# Reading a nanobody interface, one variant at a time

The binder covers a patch of helix and loop that mixes aromatic, polar and charged side chains. This surface belongs to the bifunctional sulfur carrier protein/thiazole synthase protein of Salinivirga cyanobacteriivorans, and the sequence used may be just one domain of it. The binder is a 113-residue nanobody.

Target: MIVNIKNITIFAEGKIKGANLKKTRRFTMKLQINHKEEQFEQNELTLYKLLEIKDLTFKRLLIRVNGKVINENEIGDTKLKDGDQLDIVRIISGG

Starting binder: EVQLVESGGGVVQPGGSLRLSCVASRITVSENFMAWYRQTPGNQRDWLATISTKGILMYADSVKGRFTVSRDNAKNTVYLQMNSLRPEDTALYYCRDLEGNYWGQGTLVTVSS

Every structure and binding outcome here is computed, not measured. Numbering runs sequentially along each chain, without an antibody scheme. Each variant is built from, and compared with, the current lead, the best design so far. All substitutions are in the binder.

## 1. Met58 to Tyr

Is predicted binding diminished by Met58 to Tyr, in CDR2?

Result: No, it is enhanced, and this variant becomes the current lead.

Methionine lies against target Tyr48 and Thr57. Tyrosine keeps the Tyr48 contact, trades Thr57 for target Phe58, and hydrogen-bonds to the backbone of target Leu56. Its ring and hydroxyl plausibly both help. Binder Lys64 also loses a like-charged neighbour, target Arg60.

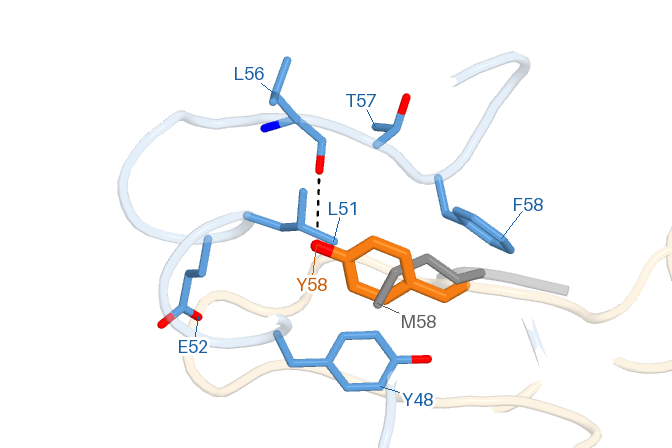
Met58 to Tyr beside target Tyr48, Leu56 and Phe58, with the old side chain gray, the new one orange and target residues blue. Throughout, dashed lines are the polar contacts of just the one model drawn; the discussion ignores those that don't recur across predictions.

## 2. Thr50 to Phe and Ile56 to Thr

Are Thr50 to Phe and Ile56 to Thr, both in CDR2, likely to make the binder stickier?

Result: No, it is predicted to be far less sticky.

In the current lead, Thr50 touches and hydrogen-bonds to target Tyr48, while Ile56 rests on target Glu52. The variant cannot be placed reliably. Phenylalanine lacks a hydroxyl for that bond, but either substitution could be responsible.

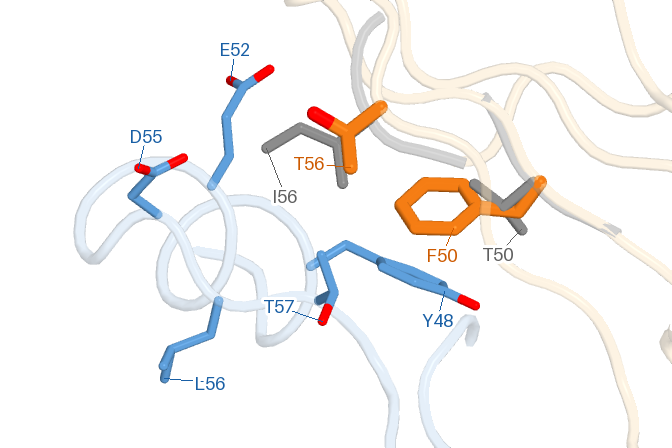
Thr50 to Phe and Ile56 to Thr, overlaid on the earlier pose near target Tyr48 and Glu52.

## 3. Arg96 to Tyr

Is Arg96 to Tyr, in CDR3, predicted to be favourable or unfavourable for binding?

Result: Strongly unfavourable.

Arginine forms a salt bridge with target Asp77, which neutral tyrosine cannot replace. No dependable binding arrangement emerges, suggesting that this charge pair helps anchor the binder.

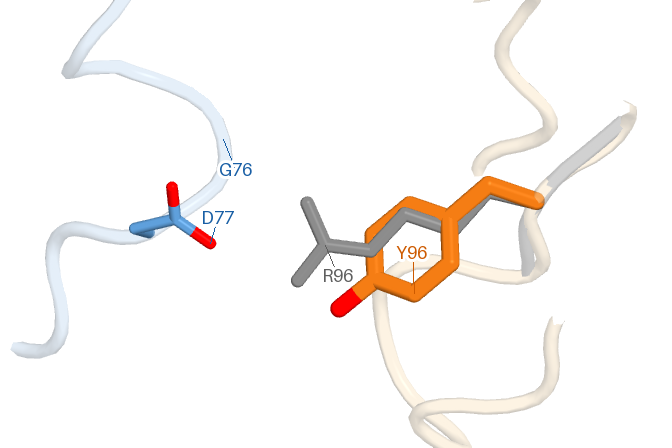
Arg96 to Tyr, overlaid on the earlier pose beside target Gly76 and Asp77.

## 4. Thr50 to Glu and Tyr58 to Met

Can I make Thr50 to Glu and Tyr58 to Met without expecting to lose binding?

Result: No, predicted binding drops sharply.

The pair removes the hydroxyls that bond to target Tyr48 and the target Leu56 backbone, and the variant's placement is uncertain. Since the starting design tolerates Met58, suspicion falls on a charged glutamate beside Tyr48, though it is not tested alone.

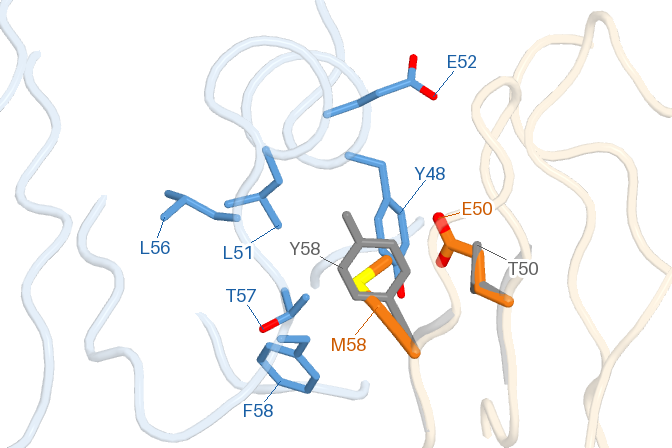
Thr50 to Glu and Tyr58 to Met, overlaid on the earlier pose near target Tyr48, Leu56 and Phe58.

## 5. Ser52 to Val

Would Ser52 to Val, in CDR2, be expected to bind better or worse than the current lead?

Result: Worse.

Serine hydrogen-bonds to target Glu52. Valine is bulkier and offers a carboxylate no partner, which may explain the decline, although its own position is uncertain.

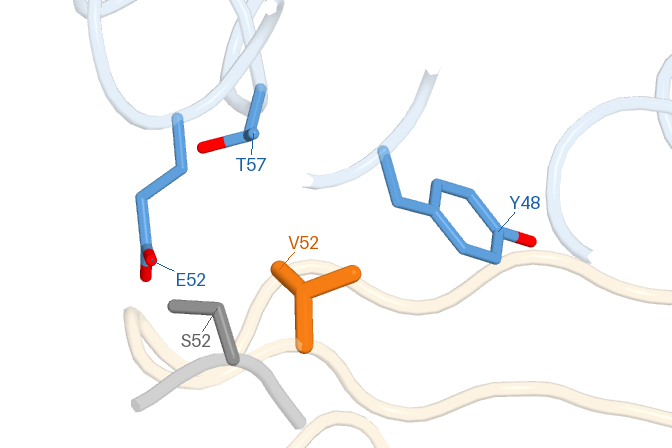
Ser52 to Val near target Tyr48, Glu52 and Thr57.

## 6. Ile56 to Asn

Does Ile56 to Asn diminish predicted binding?

Result: Yes, it is diminished.

Isoleucine rests on target Glu52, whereas asparagine touches target Thr57. Binder Tyr58 also loses its bond to the target Leu56 backbone. A short polar side chain may support this edge of the interface less well.

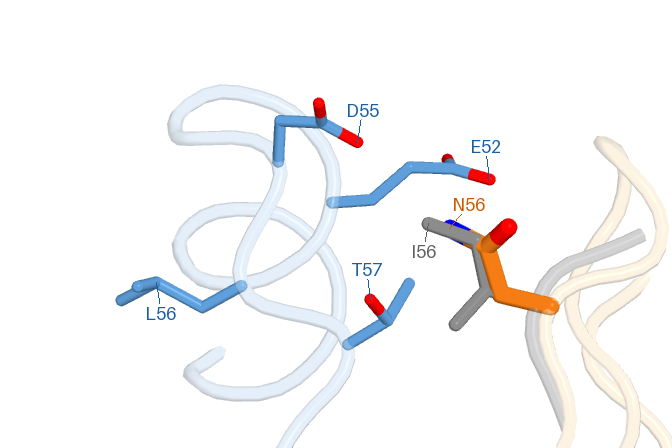
Ile56 to Asn near target Glu52, Leu56 and Thr57.

## 7. Phe33 to Lys and Arg96 to Asn

Are Phe33 to Lys, in CDR1, and Arg96 to Asn likely to make the binder stickier?

Result: No, the prediction is much less sticky.

Phe33 lies across target Tyr48, Lys49 and Glu52, and Arg96 pairs with target Asp77. With both ring and salt bridge gone, no credible complex is found. Their shares of the loss cannot be separated.

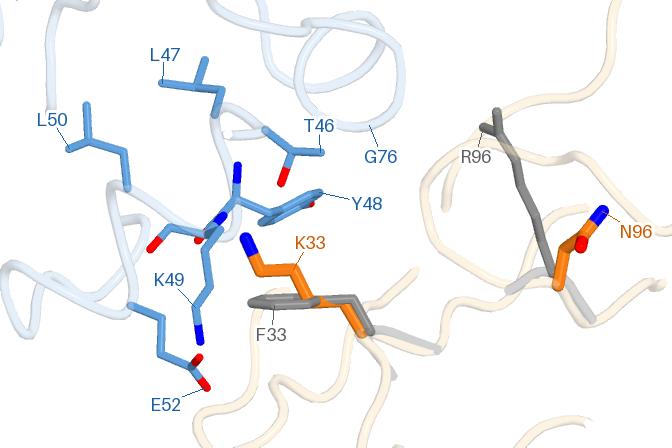
Phe33 to Lys and Arg96 to Asn, overlaid on the earlier pose near target Tyr48, Lys49, Glu52 and Gly76.

## 8. Leu98 to Ile

Is Leu98 to Ile, in CDR3, favourable or unfavourable for predicted binding?

Result: Favourable, and it is carried forward.

Both isomers sit against target Tyr48 and Gly76, so the gain may come from their neighbours. Binder Arg96 adds a hydrogen bond to the Gly76 backbone, and binder Glu99 now touches and bonds to target Thr46. Isoleucine's branching, closer to the backbone, may settle the loop differently.

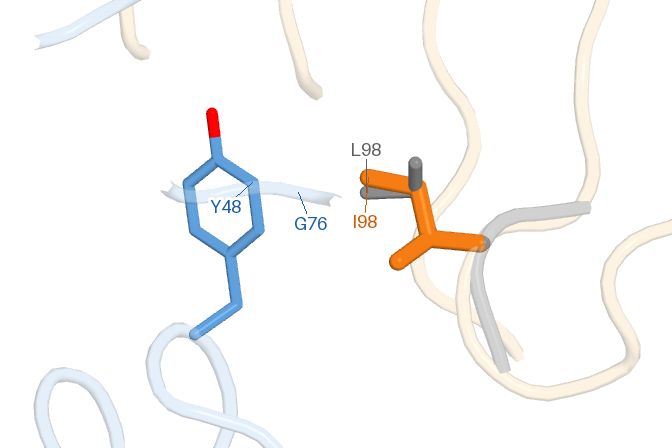
Leu98 to Ile beside target Tyr48 and Gly76.

## 9. Tyr58 to Gly

Can I make Tyr58 to Gly without expecting to lose binding?

Result: Yes, binding is predicted to improve, and Gly58 is kept.

Tyrosine's contacts with target Tyr48 and the Leu56 backbone vanish, and glycine only grazes target Phe58. The binder shifts, bringing its Thr50 and Ile56 against that ring and its Thr53 against target Glu52. Binder Trp47 loses hydrogen bonds to target Tyr48 and Asn73, and binder Ser52 loses its bond to Glu52. Removing the side chain seems to allow a fit that outweighs these losses.

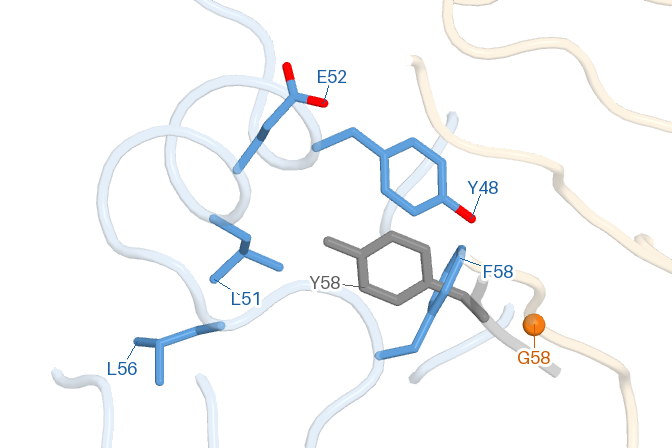
Tyr58 to Gly near target Tyr48, Leu56 and Phe58.

## 10. Ile56 to Lys

Would Ile56 to Lys be expected to bind better or worse than the current lead?

Result: Better, so it takes over as the current lead.

Isoleucine now touches target Thr57 and Phe58. Lysine keeps the Phe58 contact and adds a salt bridge to target Asp55. Unlike asparagine, it has a long hydrocarbon stem, which probably stands in for isoleucine while the charged tip reaches outward.

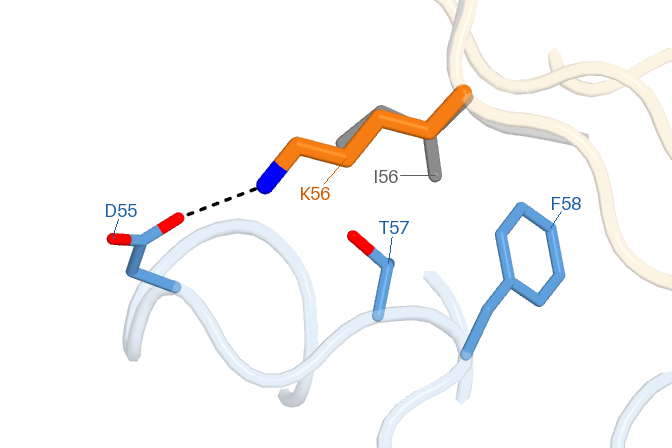
Ile56 to Lys beside target Asp55, Thr57 and Phe58.

## 11. Thr50 to Leu

Is modelled binding diminished by Thr50 to Leu?

Result: Yes, greatly.

Leucine still touches target Tyr48 and Phe58 but loses threonine's hydrogen bond to Tyr48. New backbone bonds from binder Arg45 and Trp47 to target Asn73 do not compensate. Together with the Phe and Glu variants, this suggests a need for a small hydroxyl-bearing side chain.

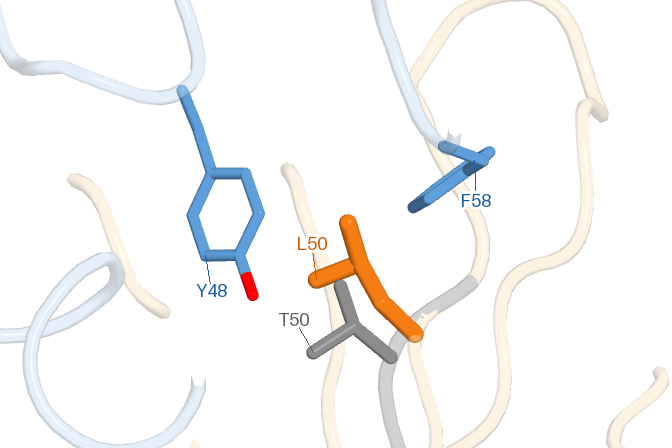
Thr50 to Leu beside target Tyr48 and Phe58.

## 12. Gly58 to Tyr

Is Gly58 to Tyr likely to make the binder stickier?

Result: No, predicted binding is far weaker.

Glycine merely brushes target Phe58, and restoring tyrosine leaves the complex ill-defined. Tyrosine helps in variant 1, so context evidently matters: it may be incompatible with binder Lys56 and the shifted fit.

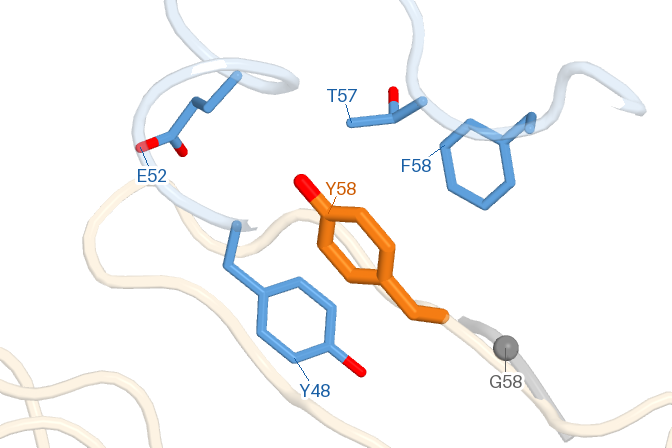
Gly58 to Tyr near target Tyr48, Thr57 and Phe58.

## 13. Gly58 to Ser

Is Gly58 to Ser predicted to be favourable or unfavourable for binding?

Result: Very unfavourable.

Even this small addition near target Phe58 leaves no trustworthy placement. The current lead may need glycine's empty space or its backbone freedom, but the contacts do not say which.

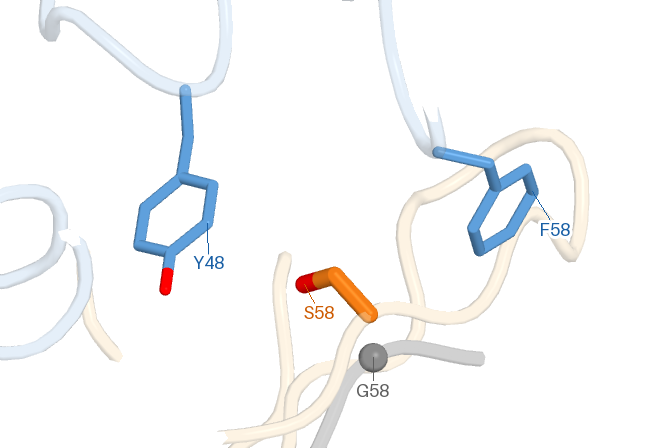
Gly58 to Ser near target Tyr48 and Phe58.

## 14. Phe33 to Lys

Can I make Phe33 to Lys alone without expecting to lose binding?

Result: No, predicted binding falls steeply.

The ring here covers target Tyr48, Glu52 and Thr57. Lysine might in principle pair with Glu52, yet no convincing complex forms. The broad nonpolar face appears to matter more.

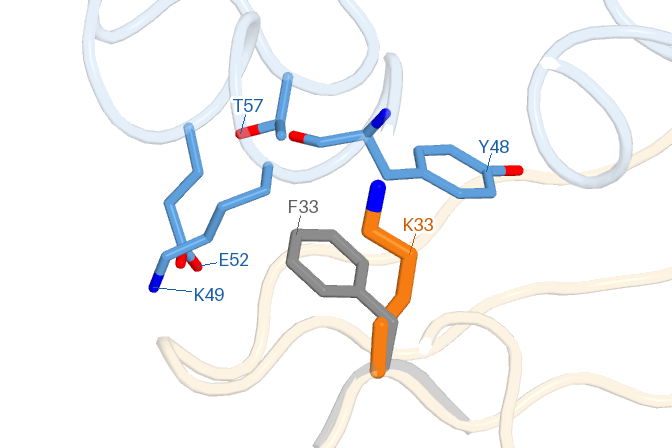
Phe33 to Lys, overlaid on the earlier pose near target Tyr48, Lys49, Glu52 and Thr57.

## 15. Leu57 to Gly and Glu99 to Asp

Would Leu57 to Gly, in CDR2, with Glu99 to Asp, in CDR3, be expected to bind better or worse than the current lead?

Result: Better, and both are carried forward.

Binder position 57 hardly meets target Phe58 before or after. Glu99 by now only skims target Thr46 and Lys49, while the shorter aspartate hydrogen-bonds to Thr46 and forms a salt bridge with Lys49. Binder Thr53 gains a backbone bond to target Glu52, and binder Lys56 loses its bridge to target Asp55. Aspartate's contacts are suggestive, but neither substitution is isolated.

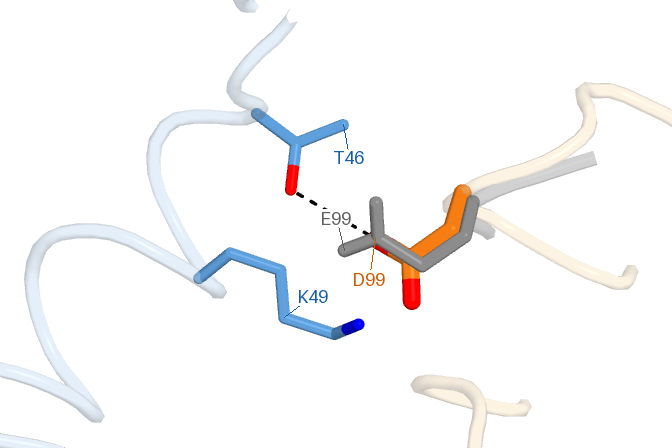
Glu99 to Asp beside target Thr46 and Lys49.

## 16. Phe33 to Tyr and Tyr59 to Trp

Is predicted binding diminished by Phe33 to Tyr together with Tyr59 to Trp, in CDR2?

Result: Yes, it is diminished.

Tyr33 keeps the ring contacts and adds hydrogen bonds to target Glu52 and Thr57, but binder Thr53 loses its packing and backbone bond with Glu52. Position 59 remains marginal, near target Glu72. The new hydroxyl may displace Thr53, though tryptophan's part is unresolved.

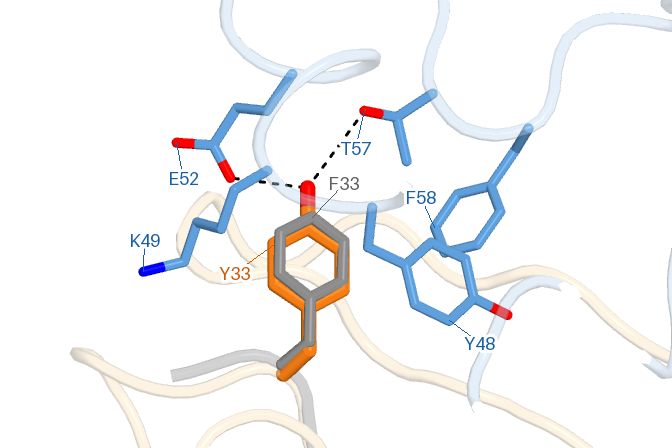
Phe33 to Tyr near target Tyr48, Lys49, Glu52 and Thr57.

## What this target wants

The best design is variant 15, which differs from the start by Lys56, Gly57, Gly58, Ile98 and Asp99. It is predicted to bind far better, with a confidently modelled interface.

Final binder: EVQLVESGGGVVQPGGSLRLSCVASRITVSENFMAWYRQTPGNQRDWLATISTKGKGGYADSVKGRFTVSRDNAKNTVYLQMNSLRPEDTALYYCRDIDGNYWGQGTLVTVSS

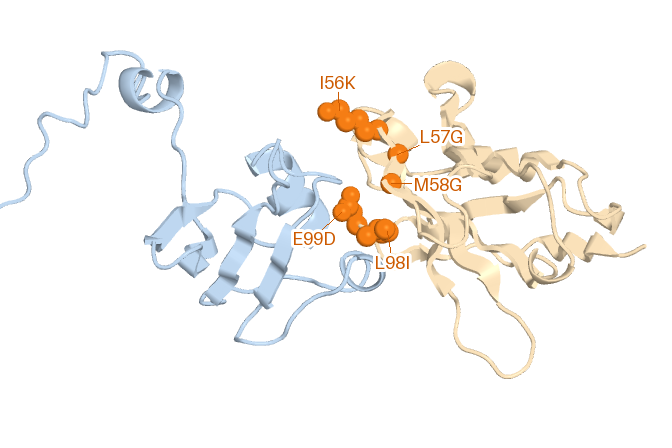
The final complex, with the target pale blue, the binder pale orange and side chains changed from the start as orange spheres.

The predictions favour surrounding target Tyr48 with an aromatic Phe33, a branched Ile98 and a small, hydrogen-bonding Thr50 from the binder. Target Phe58 is met by binder Thr50, Ser52 and Lys56, with glycine at binder position 58 apparently making room. Binder Trp47 rests on target Glu72 and Asn73.

Around this core they favour matched polar partners: binder Arg96 for target Asp77 and the Gly76 backbone, binder Thr53 for target Glu52, and probably binder Asp99 for target Thr46 and Lys49.

They argue against lysine at binder position 33, larger side chains at 50, valine at 52, asparagine at 56, loss of the charge at 96, and refilling 58 once the fit has shifted. Extra hydrogen bonds alone do not assure better predicted binding, so judge each substitution by what its neighbours gain and lose too.